# Editing a minibinder against a MarR family regulator

How can a small protein grip a surface where positive charges, negative charges and exposed nonpolar side chains lie close together? This site on a bacterial MarR family transcriptional regulator mixes arginines, lysines and glutamates with leucine, tryptophan and histidine. A binder must cover the nonpolar surfaces while offering partners to the polar groups it takes out of water.

Target sequence: MTDIKLQRVYTNPSGSYDDGWRIYVDRLWPRGESKAKFHYDYWAKDIAPSAELREWFHADPQNRWPDFARKYMSELQTNPAIEDLTTQIRRHQHVTLLYSSHDTEHNNATVLAEYLHKKIE

Starting minibinder, 63 residues: GALDYEDDDELYYSLYRLFGRPTARFMRRVYAAYDRLVENDEFNDERFYEAVVRAREEERARQ

The predicted pose of the binder on its target:
């Protein structure tokens, strides 16, 4: 049974021994981090929200978070990258999803984790 | 620098300030340019900015 946790990448770029498999889930490389210092095991960049969804969200971000979360879950249901991602997760007892946003509650990784808990259970 | 961002949201607003509201098509071109630079181990802020300007010009030429 896989334990999935979330961590902002800038908190500990090198990782901890108990992070398990470290999966980076944002579209962009973490700004200011070198390849030598940032440890990840898998970069799932194709799992990130579409350009269309991001453009839509940014037209009214104060009011659109709940709809963004639902729309992103809908994208995940049909995203081919989901199969590779779930394969990575099922192979490991501990997985850490890494994200770069300052908003620890309202970001794509929180939505992705919720989707994965439902899909893998 | 010209593109001041830490994540996708901040990148969007940096592009908005420089070029006006980004369309989804423009953002796809920006991400494609980003990917090329990263995959070729050529990424730096100046090269990314230049690639973004080029992507903007290409989008406008198609209108």
């Amino acid at each position: 049974m896989t334990d999935i946790k979330l961590q902002r990448v800038y908190t500990n770029p090198s990782g901890s021994y108990d992070d398990g498999w470290r999966i980076y889930v944002d579209r962009l490389w973490p700004r200011g981090e070198s390849k030598a210092k940032f440890h990840y095991d898998y970069w799932a960049k194709d799992i990130a929200p579409s350009a269309e969804l991001r453009e839509w969200f940014h037209a009214d971000p104060q009011n659109r978070w709940p709809d963004f979360a639902r729309k992103y879950m809908s994208e995940l249901q049909t995203n081919p990258a989901i199969e590779d991602l779930t394969t990575q997760i099922r192979r490991h007892q501990h997985v850490t999803l890494l994200y770069s946003s300052h908003d620890t509650e309202h970001n794509n990784a929180t939505v992705l984790a919720e989707y994965l808990h439902k899909k893998i259970e | 620098g010209a593109l001041d961002y830490e994540d996708d949201d901040e990148l969007y607003y940096s592009l908005y300030r420089l070029f006006g509201r980004p369309t989804a098509r423009f953002m796809r071109r920006v991400y494609a340019a980003y990917d090329r630079l990263v995959e070729n181990d050529e990424f730096n802020d100046e090269r990314f900015y230049e690639a973004v300007v080029r992507a903007r010009e290409e989008e406008r030429a198609r209108q």

Every structure and outcome here is computed, and none comes from a measurement.

In the starting model, the binder's opening loop runs past target R8, R31 and H102. Its first helix meets target L28, R54 and H58, and its second reaches target R27, W29, K45 and E52. Each variant is made from, and compared with, the best design so far, called the incumbent. Target residues are labelled as such; all others belong to the binder.

## 1. Y5E

What happens when Y5E puts an acid in the opening loop?

Prediction: The edit is neutral. Y5 rests against target L28 and R31 and makes a backbone hydrogen bond to the latter, whereas E5 only grazes the target. New contacts elsewhere, including Y34 against target W29, may compensate. The starting design stays.

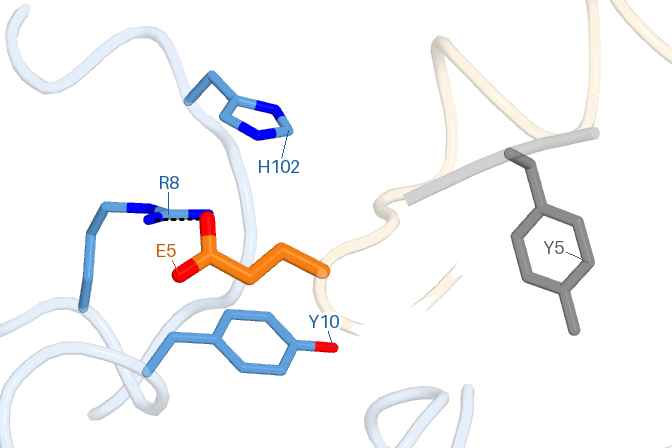
Y5E near target R8, Y10 and H102, with the old binder laid onto the new pose, the old side chain gray, the new one orange and target residues blue. The close-ups each come from a single predicted structure, whose polar contacts are dashed; a bond that most other predictions lack is treated as absent in the text.

## 2. Y13E

How does Y13E, in the first helix, fare?

Prediction: It scores about level with the incumbent and is not kept. Y13 lies against target H58 and hydrogen-bonds to it, while E13 finds no lasting partner. This design appears able to spare the contact.

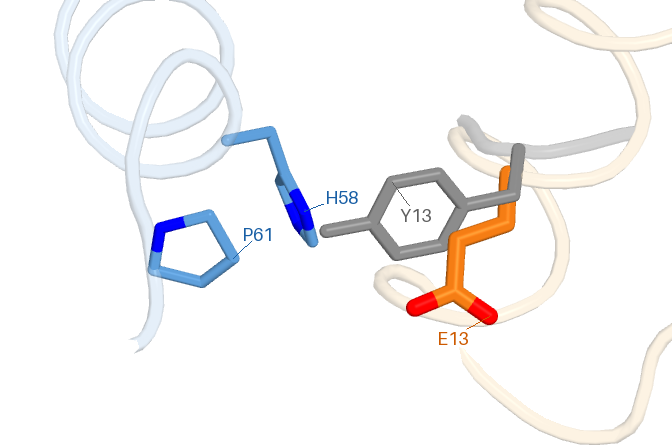
Y13E with target H58 and P61.

## 3. D41Q

What does D41Q do by removing a charge from the loop after the second helix?

Prediction: The variant performs much like the incumbent, which stays. D41 only brushes target K35 and Q41 makes no stable contact, so there is probably little to lose.

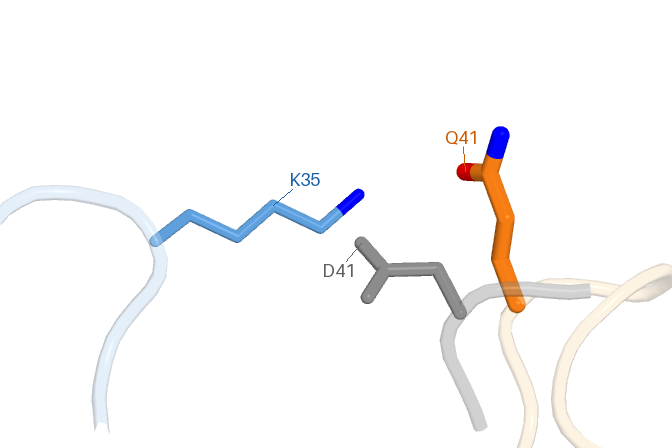
D41Q with target K35.

## 4. Y34H and V38H

What follows when Y34H and V38H place histidines a turn apart on the second helix?

Prediction: The variant scores far above the incumbent and replaces it. H34 keeps the tyrosine's contact with target L28 and its hydrogen bond to the backbone of target W29, and adds packing against target W29 and W43. H38 also reaches target W29, where V38 had no steady partner.

Histidine's flat, polar ring plausibly suits these tryptophans. Elsewhere, D4 gains a salt bridge to target R31 and R21 loses its bridge to target E55. Neither edit can take sole credit.

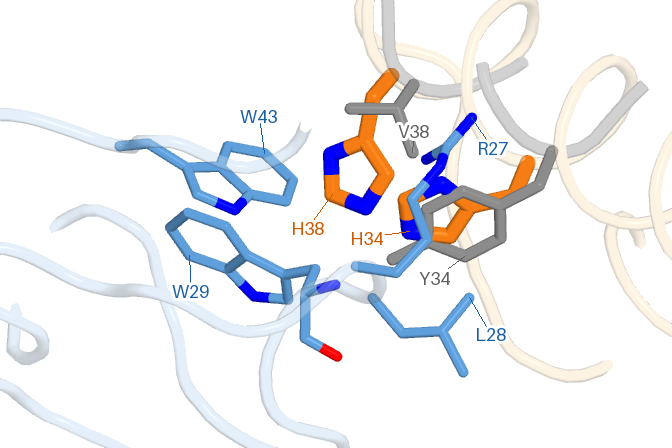
Y34H and V38H with target R27, L28, W29 and W43.

## 5. H34A

What if H34A trims one of those histidines to a methyl group?

Prediction: The change is neutral. A34 gives up the contacts with target W29 and W43 and only skims target L28, while F43 now meets target W29. The H34 ring thus seems dispensable. The earlier gain may come from adding H38, removing Y34, or both. The incumbent keeps both histidines.

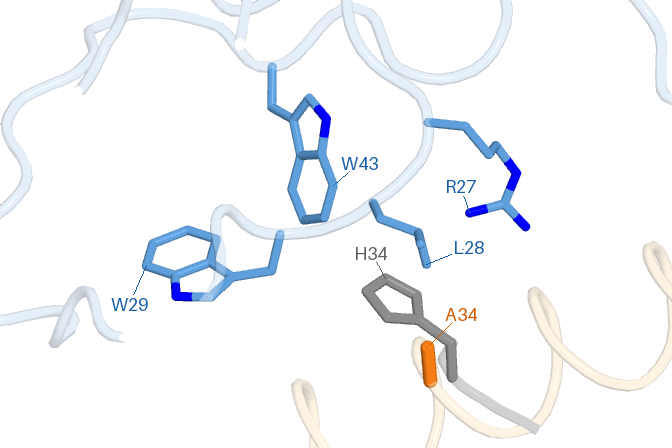
H34A with target L28, W29 and W43.

## 6. L3V and R21H

How do the loop edits L3V and R21H perform together?

Prediction: The variant is predicted to bind far worse. V3 lacks the backbone hydrogen bond that L3 makes to target R31, and Y5 loses its own. H21 hydrogen-bonds to target E55, whereas R21 reached the backbone of target H58. Valine branches close to the main chain and may disturb the opening loop, but either edit could be responsible.

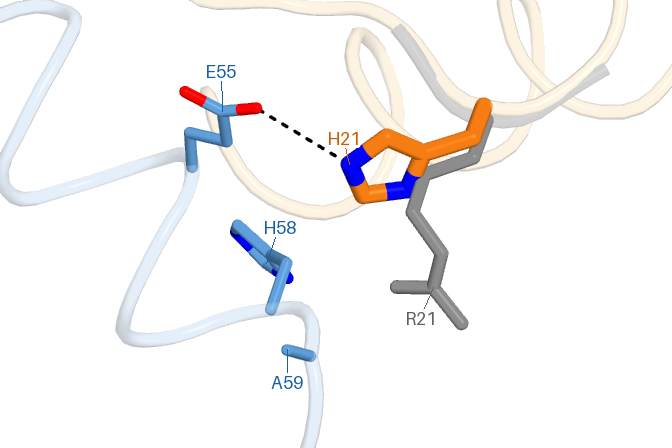
R21H with target E55, H58 and A59.

## 7. D4S and L11F

What comes of pairing D4S in the opening loop with L11F in the first helix?

Prediction: The pair underperforms in silico. Uncharged S4 cannot keep the salt bridge to target R31. F11 touches target L28 as L11 did, but D8 loses its contact there and sits near the like charge of target D26. Lost attraction and added bulk are both plausible causes.

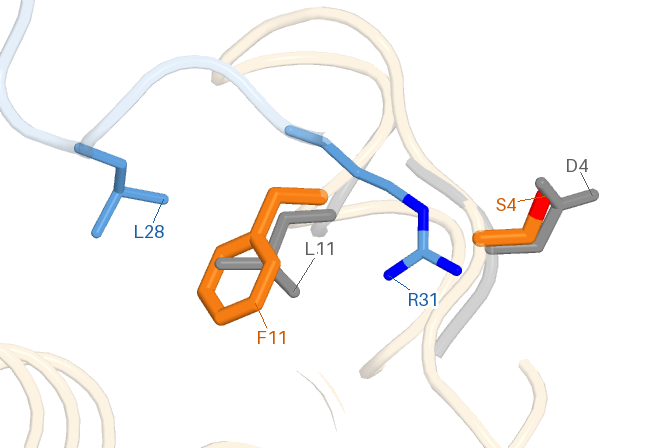
D4S and L11F with target L28 and R31.

## 8. L3Y

How does the opening loop respond to the aromatic ring of L3Y?

Prediction: The variant scores far below the incumbent. Y3 retains the backbone hydrogen bond to target R31, so its own contacts do not explain the drop. However, Y5 loses its bond to that arginine and D8 leaves target L28, as in the variant containing L3V. Leucine may help set the loop's shape.

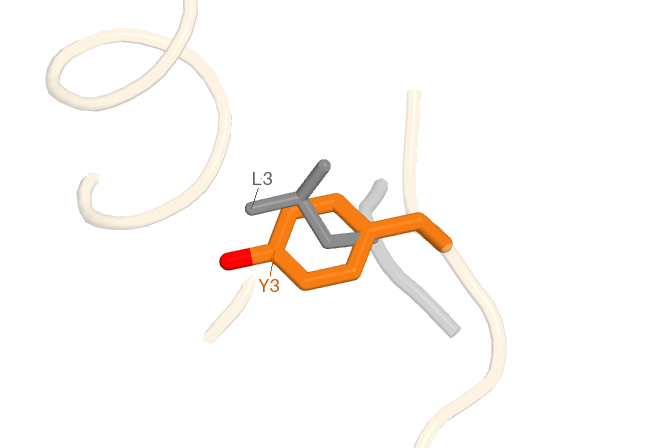
L3Y, with no target residue near enough to draw.

## 9. Y31D

What happens when Y31D puts an acid on the second helix, near target arginines?

Prediction: The edit is deleterious. Y31 covers target R27 and L28. D31 forms salt bridges with target R27 and R54 but abandons the leucine, and contacts in the opening loop rearrange. Charged groups must shed water to pair, so the new bridges may not repay the lost nonpolar contact.

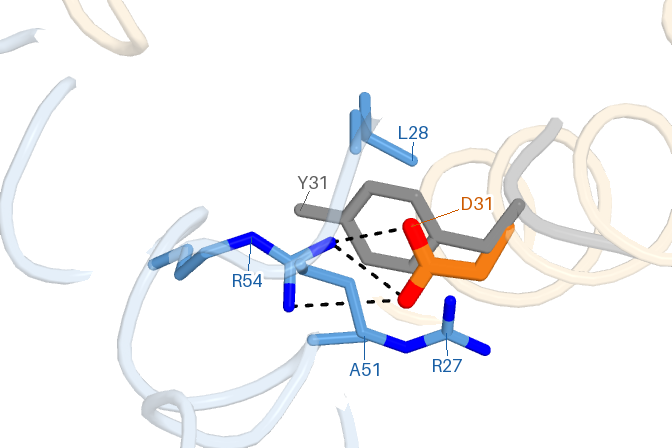
Y31D with target R27, L28, A51 and R54.

## 10. Y5W and L11A

What if Y5W enlarges a loop residue while L11A shrinks one in the first helix?

Prediction: This combination is predicted to bind worse. W5 still leans on target R31 but lacks the backbone hydrogen bond of Y5, and A11 scarcely reaches target L28, which L11 contacts. Poorer coverage of that leucine is a possible cause, although the edits are not separated.

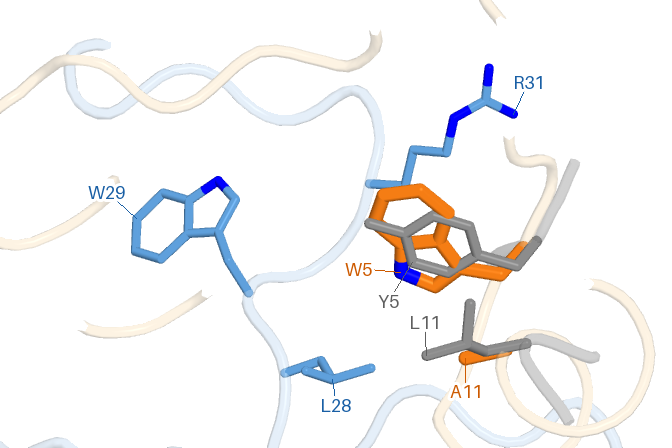
Y5W and L11A with target L28, W29 and R31.

## 11. L11R

How does a long, charged side chain fare there, in L11R?

Prediction: It scores below the incumbent. R11 keeps contact with target L28, touches target R31 and hydrogen-bonds to the backbone of target W29. Yet the binder shifts, losing the salt bridges from D4 to target R31 and from E6 to target R8. A positive charge beside a target arginine may unsettle more than its local contacts repay.

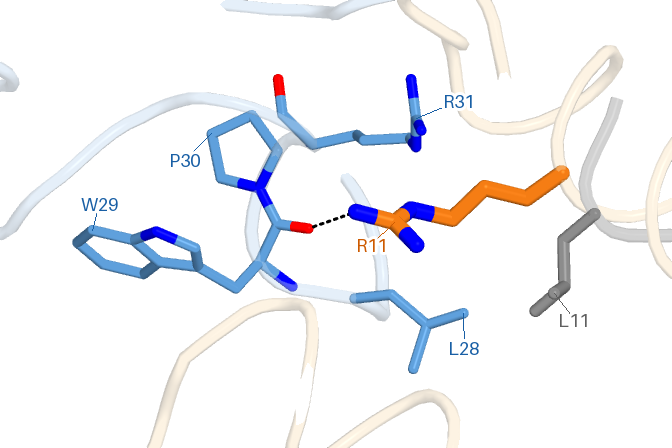
L11R with target L28, W29, P30 and R31.

## 12. D35Q

What does D35Q, an acid-to-amide edit in the second helix, do?

Prediction: The variant underperforms in silico. D35 forms salt bridges with target R27 and K45, whereas Q35 merely rests against the lysine. This basic patch appears to prefer a negative charge to a longer, neutral side chain.

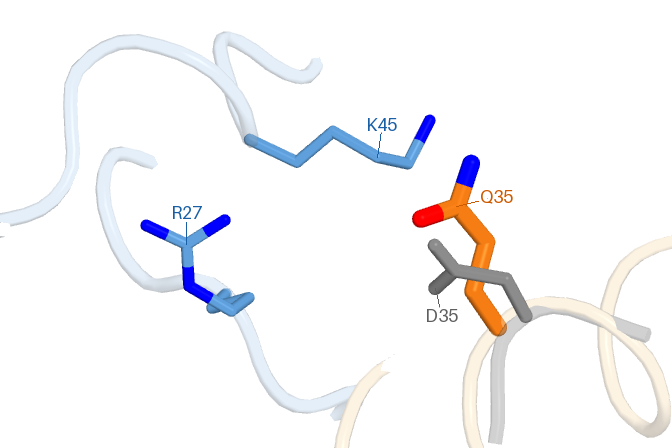
D35Q with target R27 and K45.

## 13. D9E and Y13W

What results when D9E and Y13W enlarge side chains on the first helix?

Prediction: Together they are deleterious. E9 keeps a hydrogen bond to target H58 but loses the packing of D9 there and its salt bridge to target R54. W13 meets target H58 just as Y13 does. The acid's reach may matter as well as its charge, though tryptophan could share the blame.

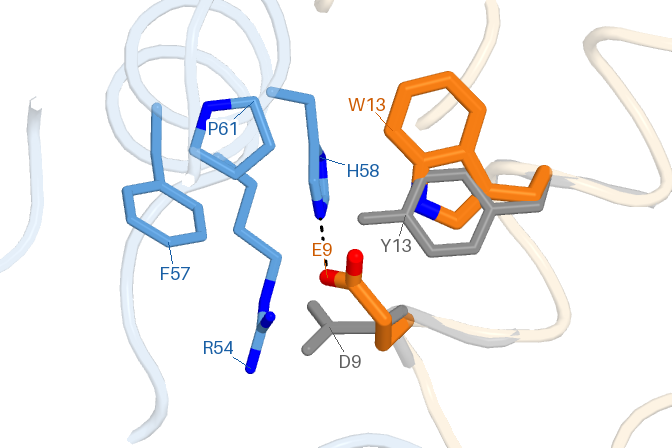
D9E and Y13W with target R54, F57, H58 and P61.

## 14. D7E and P22D

How do D7E, in the opening loop, and P22D, before the second helix, combine?

Prediction: The variant scores below the incumbent. E7 preserves the contacts of D7 with target S100, S101 and H102, and adds a hydrogen bond to the histidine. D22, like P22, only grazes target E55. The cost may be indirect, since D4 loses its bridge to target R31 and L11 leaves target L28. Removing proline could also loosen its loop.

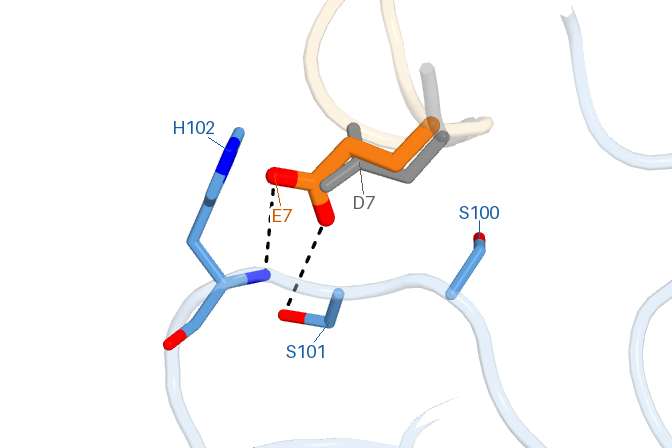
D7E with target S100, S101 and H102.

## 15. A24Y

What happens when A24Y adds a ring early in the second helix?

Prediction: The edit is strongly deleterious. A24 nestles against target A51, E52 and E55. Y24 keeps the backbone hydrogen bond to target E55 but no longer packs against it, and R28 loses its salt bridge to target E52. The helices probably approach too closely here to suit a large side chain.

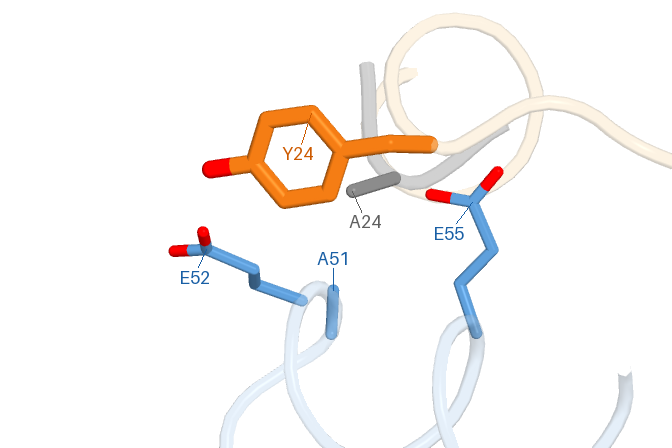
A24Y with target A51, E52 and E55.

## 16. D7N

What does D7N do by removing a loop charge while keeping nearly the same shape?

Prediction: The variant is predicted to bind far worse. N7 remains against target S100 and S101 but loses the hydrogen bond to the backbone of target H102. An amide accepts hydrogen bonds less strongly than a carboxylate, which may contribute, but this small contact change hardly explains so large a drop.

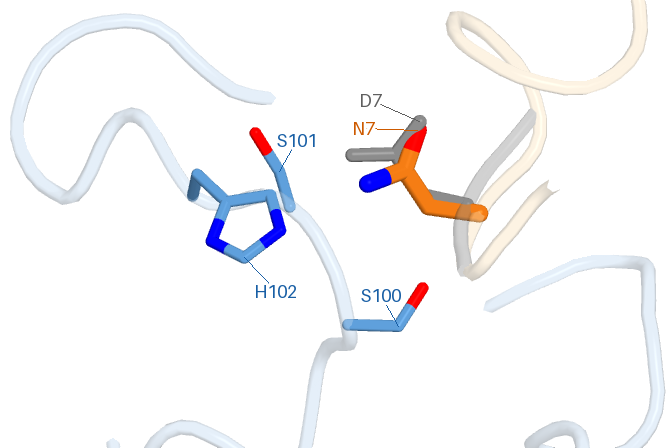
D7N with target S100, S101 and H102.

## 17. Y12W

How does Y12W, a broader ring on the first helix, perform?

Prediction: It outperforms the incumbent in silico and is carried forward. Y12 contacts only target H58, while W12 spreads across target R54, E55 and H58. The indole plausibly covers the carbon stems of the charged side chains as well as the histidine. The gain comes despite H34 leaving target W43 and D7 losing its bond to the backbone of target H102, so that bond alone is unlikely to explain D7N.

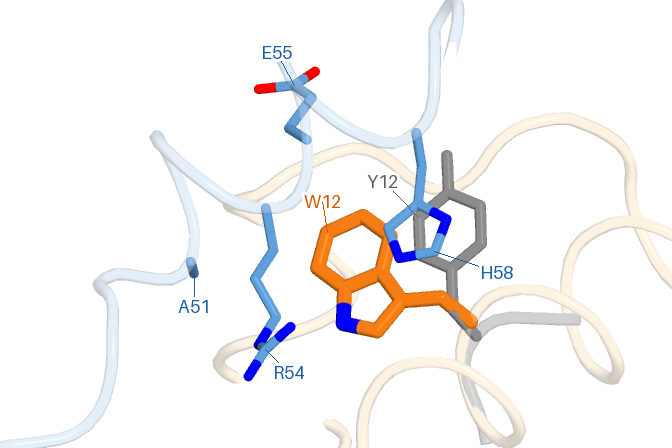
Y12W with target A51, R54, E55 and H58.

## 18. Y13E

What does Y13E do in a binder that now carries W12, H34 and H38?

Prediction: It scores far below the incumbent. Y13 lies against target H58, but the E13 variant cannot be placed reliably on the target, so its contacts cannot be read. The same edit is neutral in the starting design. The intervening edits seem to make Y13 more important, though which of them does so is unresolved.

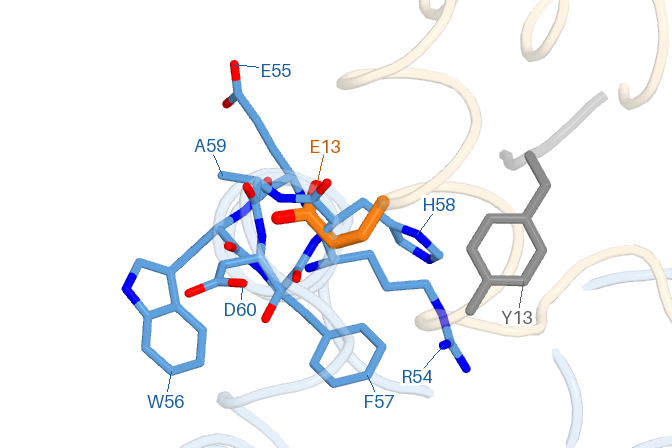
Y13E, laid onto the earlier design's pose, with target residues R54 through D60.

## 19. N44V

What if N44V puts a nonpolar side chain in the loop before the third helix?

Prediction: The edit is neutral and is not kept. Neither N44 nor V44 holds a lasting contact with the target, and a new hydrogen bond from D7 to target S101 brings no evident advantage.

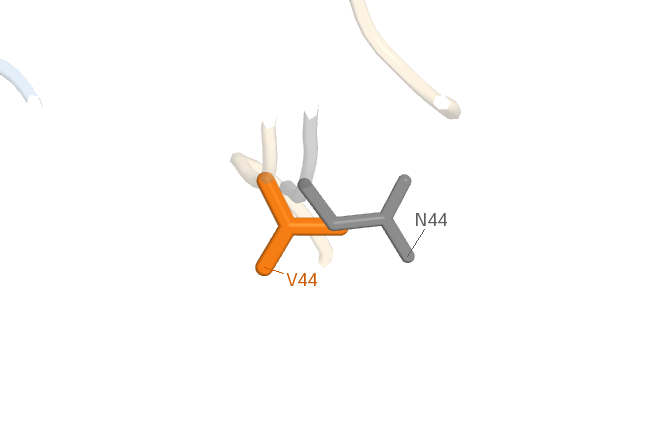
N44V, with no target residue within drawing range.

## What the predictions favor

The best design is variant 17, which carries Y12W, Y34H and V38H. It scores far above the start, and its interface is modelled with confidence.

Final sequence: GALDYEDDDELWYSLYRLFGRPTARFMRRVYAAHDRLHENDEFNDERFYEAVVRAREEERARQ

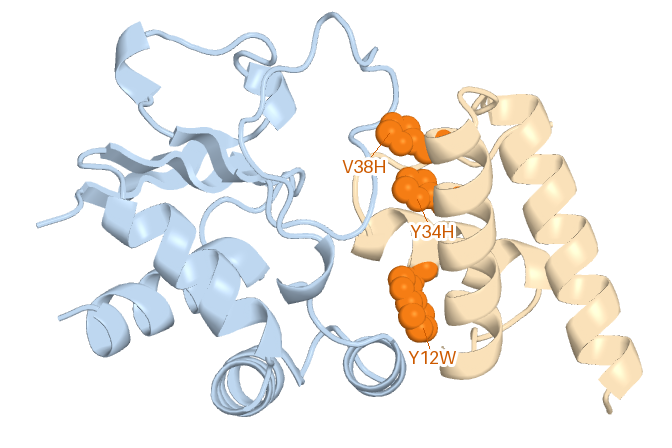
The whole final complex, with the target pale blue, the binder pale orange and the side chains changed by Y12W, Y34H and V38H as orange spheres.

The predictions favor a binder that covers target L28, W29 and H58. L11 and Y31 serve the leucine, and every variant replacing either underperforms. H34 and H38 meet the tryptophan and are beneficial as a pair, although alanine does about as well at position 34. Along the helix bearing target H58, the preference is for tryptophan at position 12 with tyrosine retained at 13, and for a small residue at 24.

Around that packing, the models favor well-placed charges: D4 facing target R31, D9 facing target R54, D35 between target R27 and K45, and D7 beside target S100 and S101. The evidence is most direct for D7 and D35, each edited alone. Salt bridges from E6 to target R8 and from R28 to target E52 also appear, but neither position is tested directly.

The predictions argue against neutralizing D7 or D35, replacing L3, adding bulk at position 24, or trading the packing at positions 11 and 31 for charge. They also caution that a new salt bridge or hydrogen bond need not be a gain, and that a side chain dispensable in one design, such as Y13, can matter greatly in its descendant.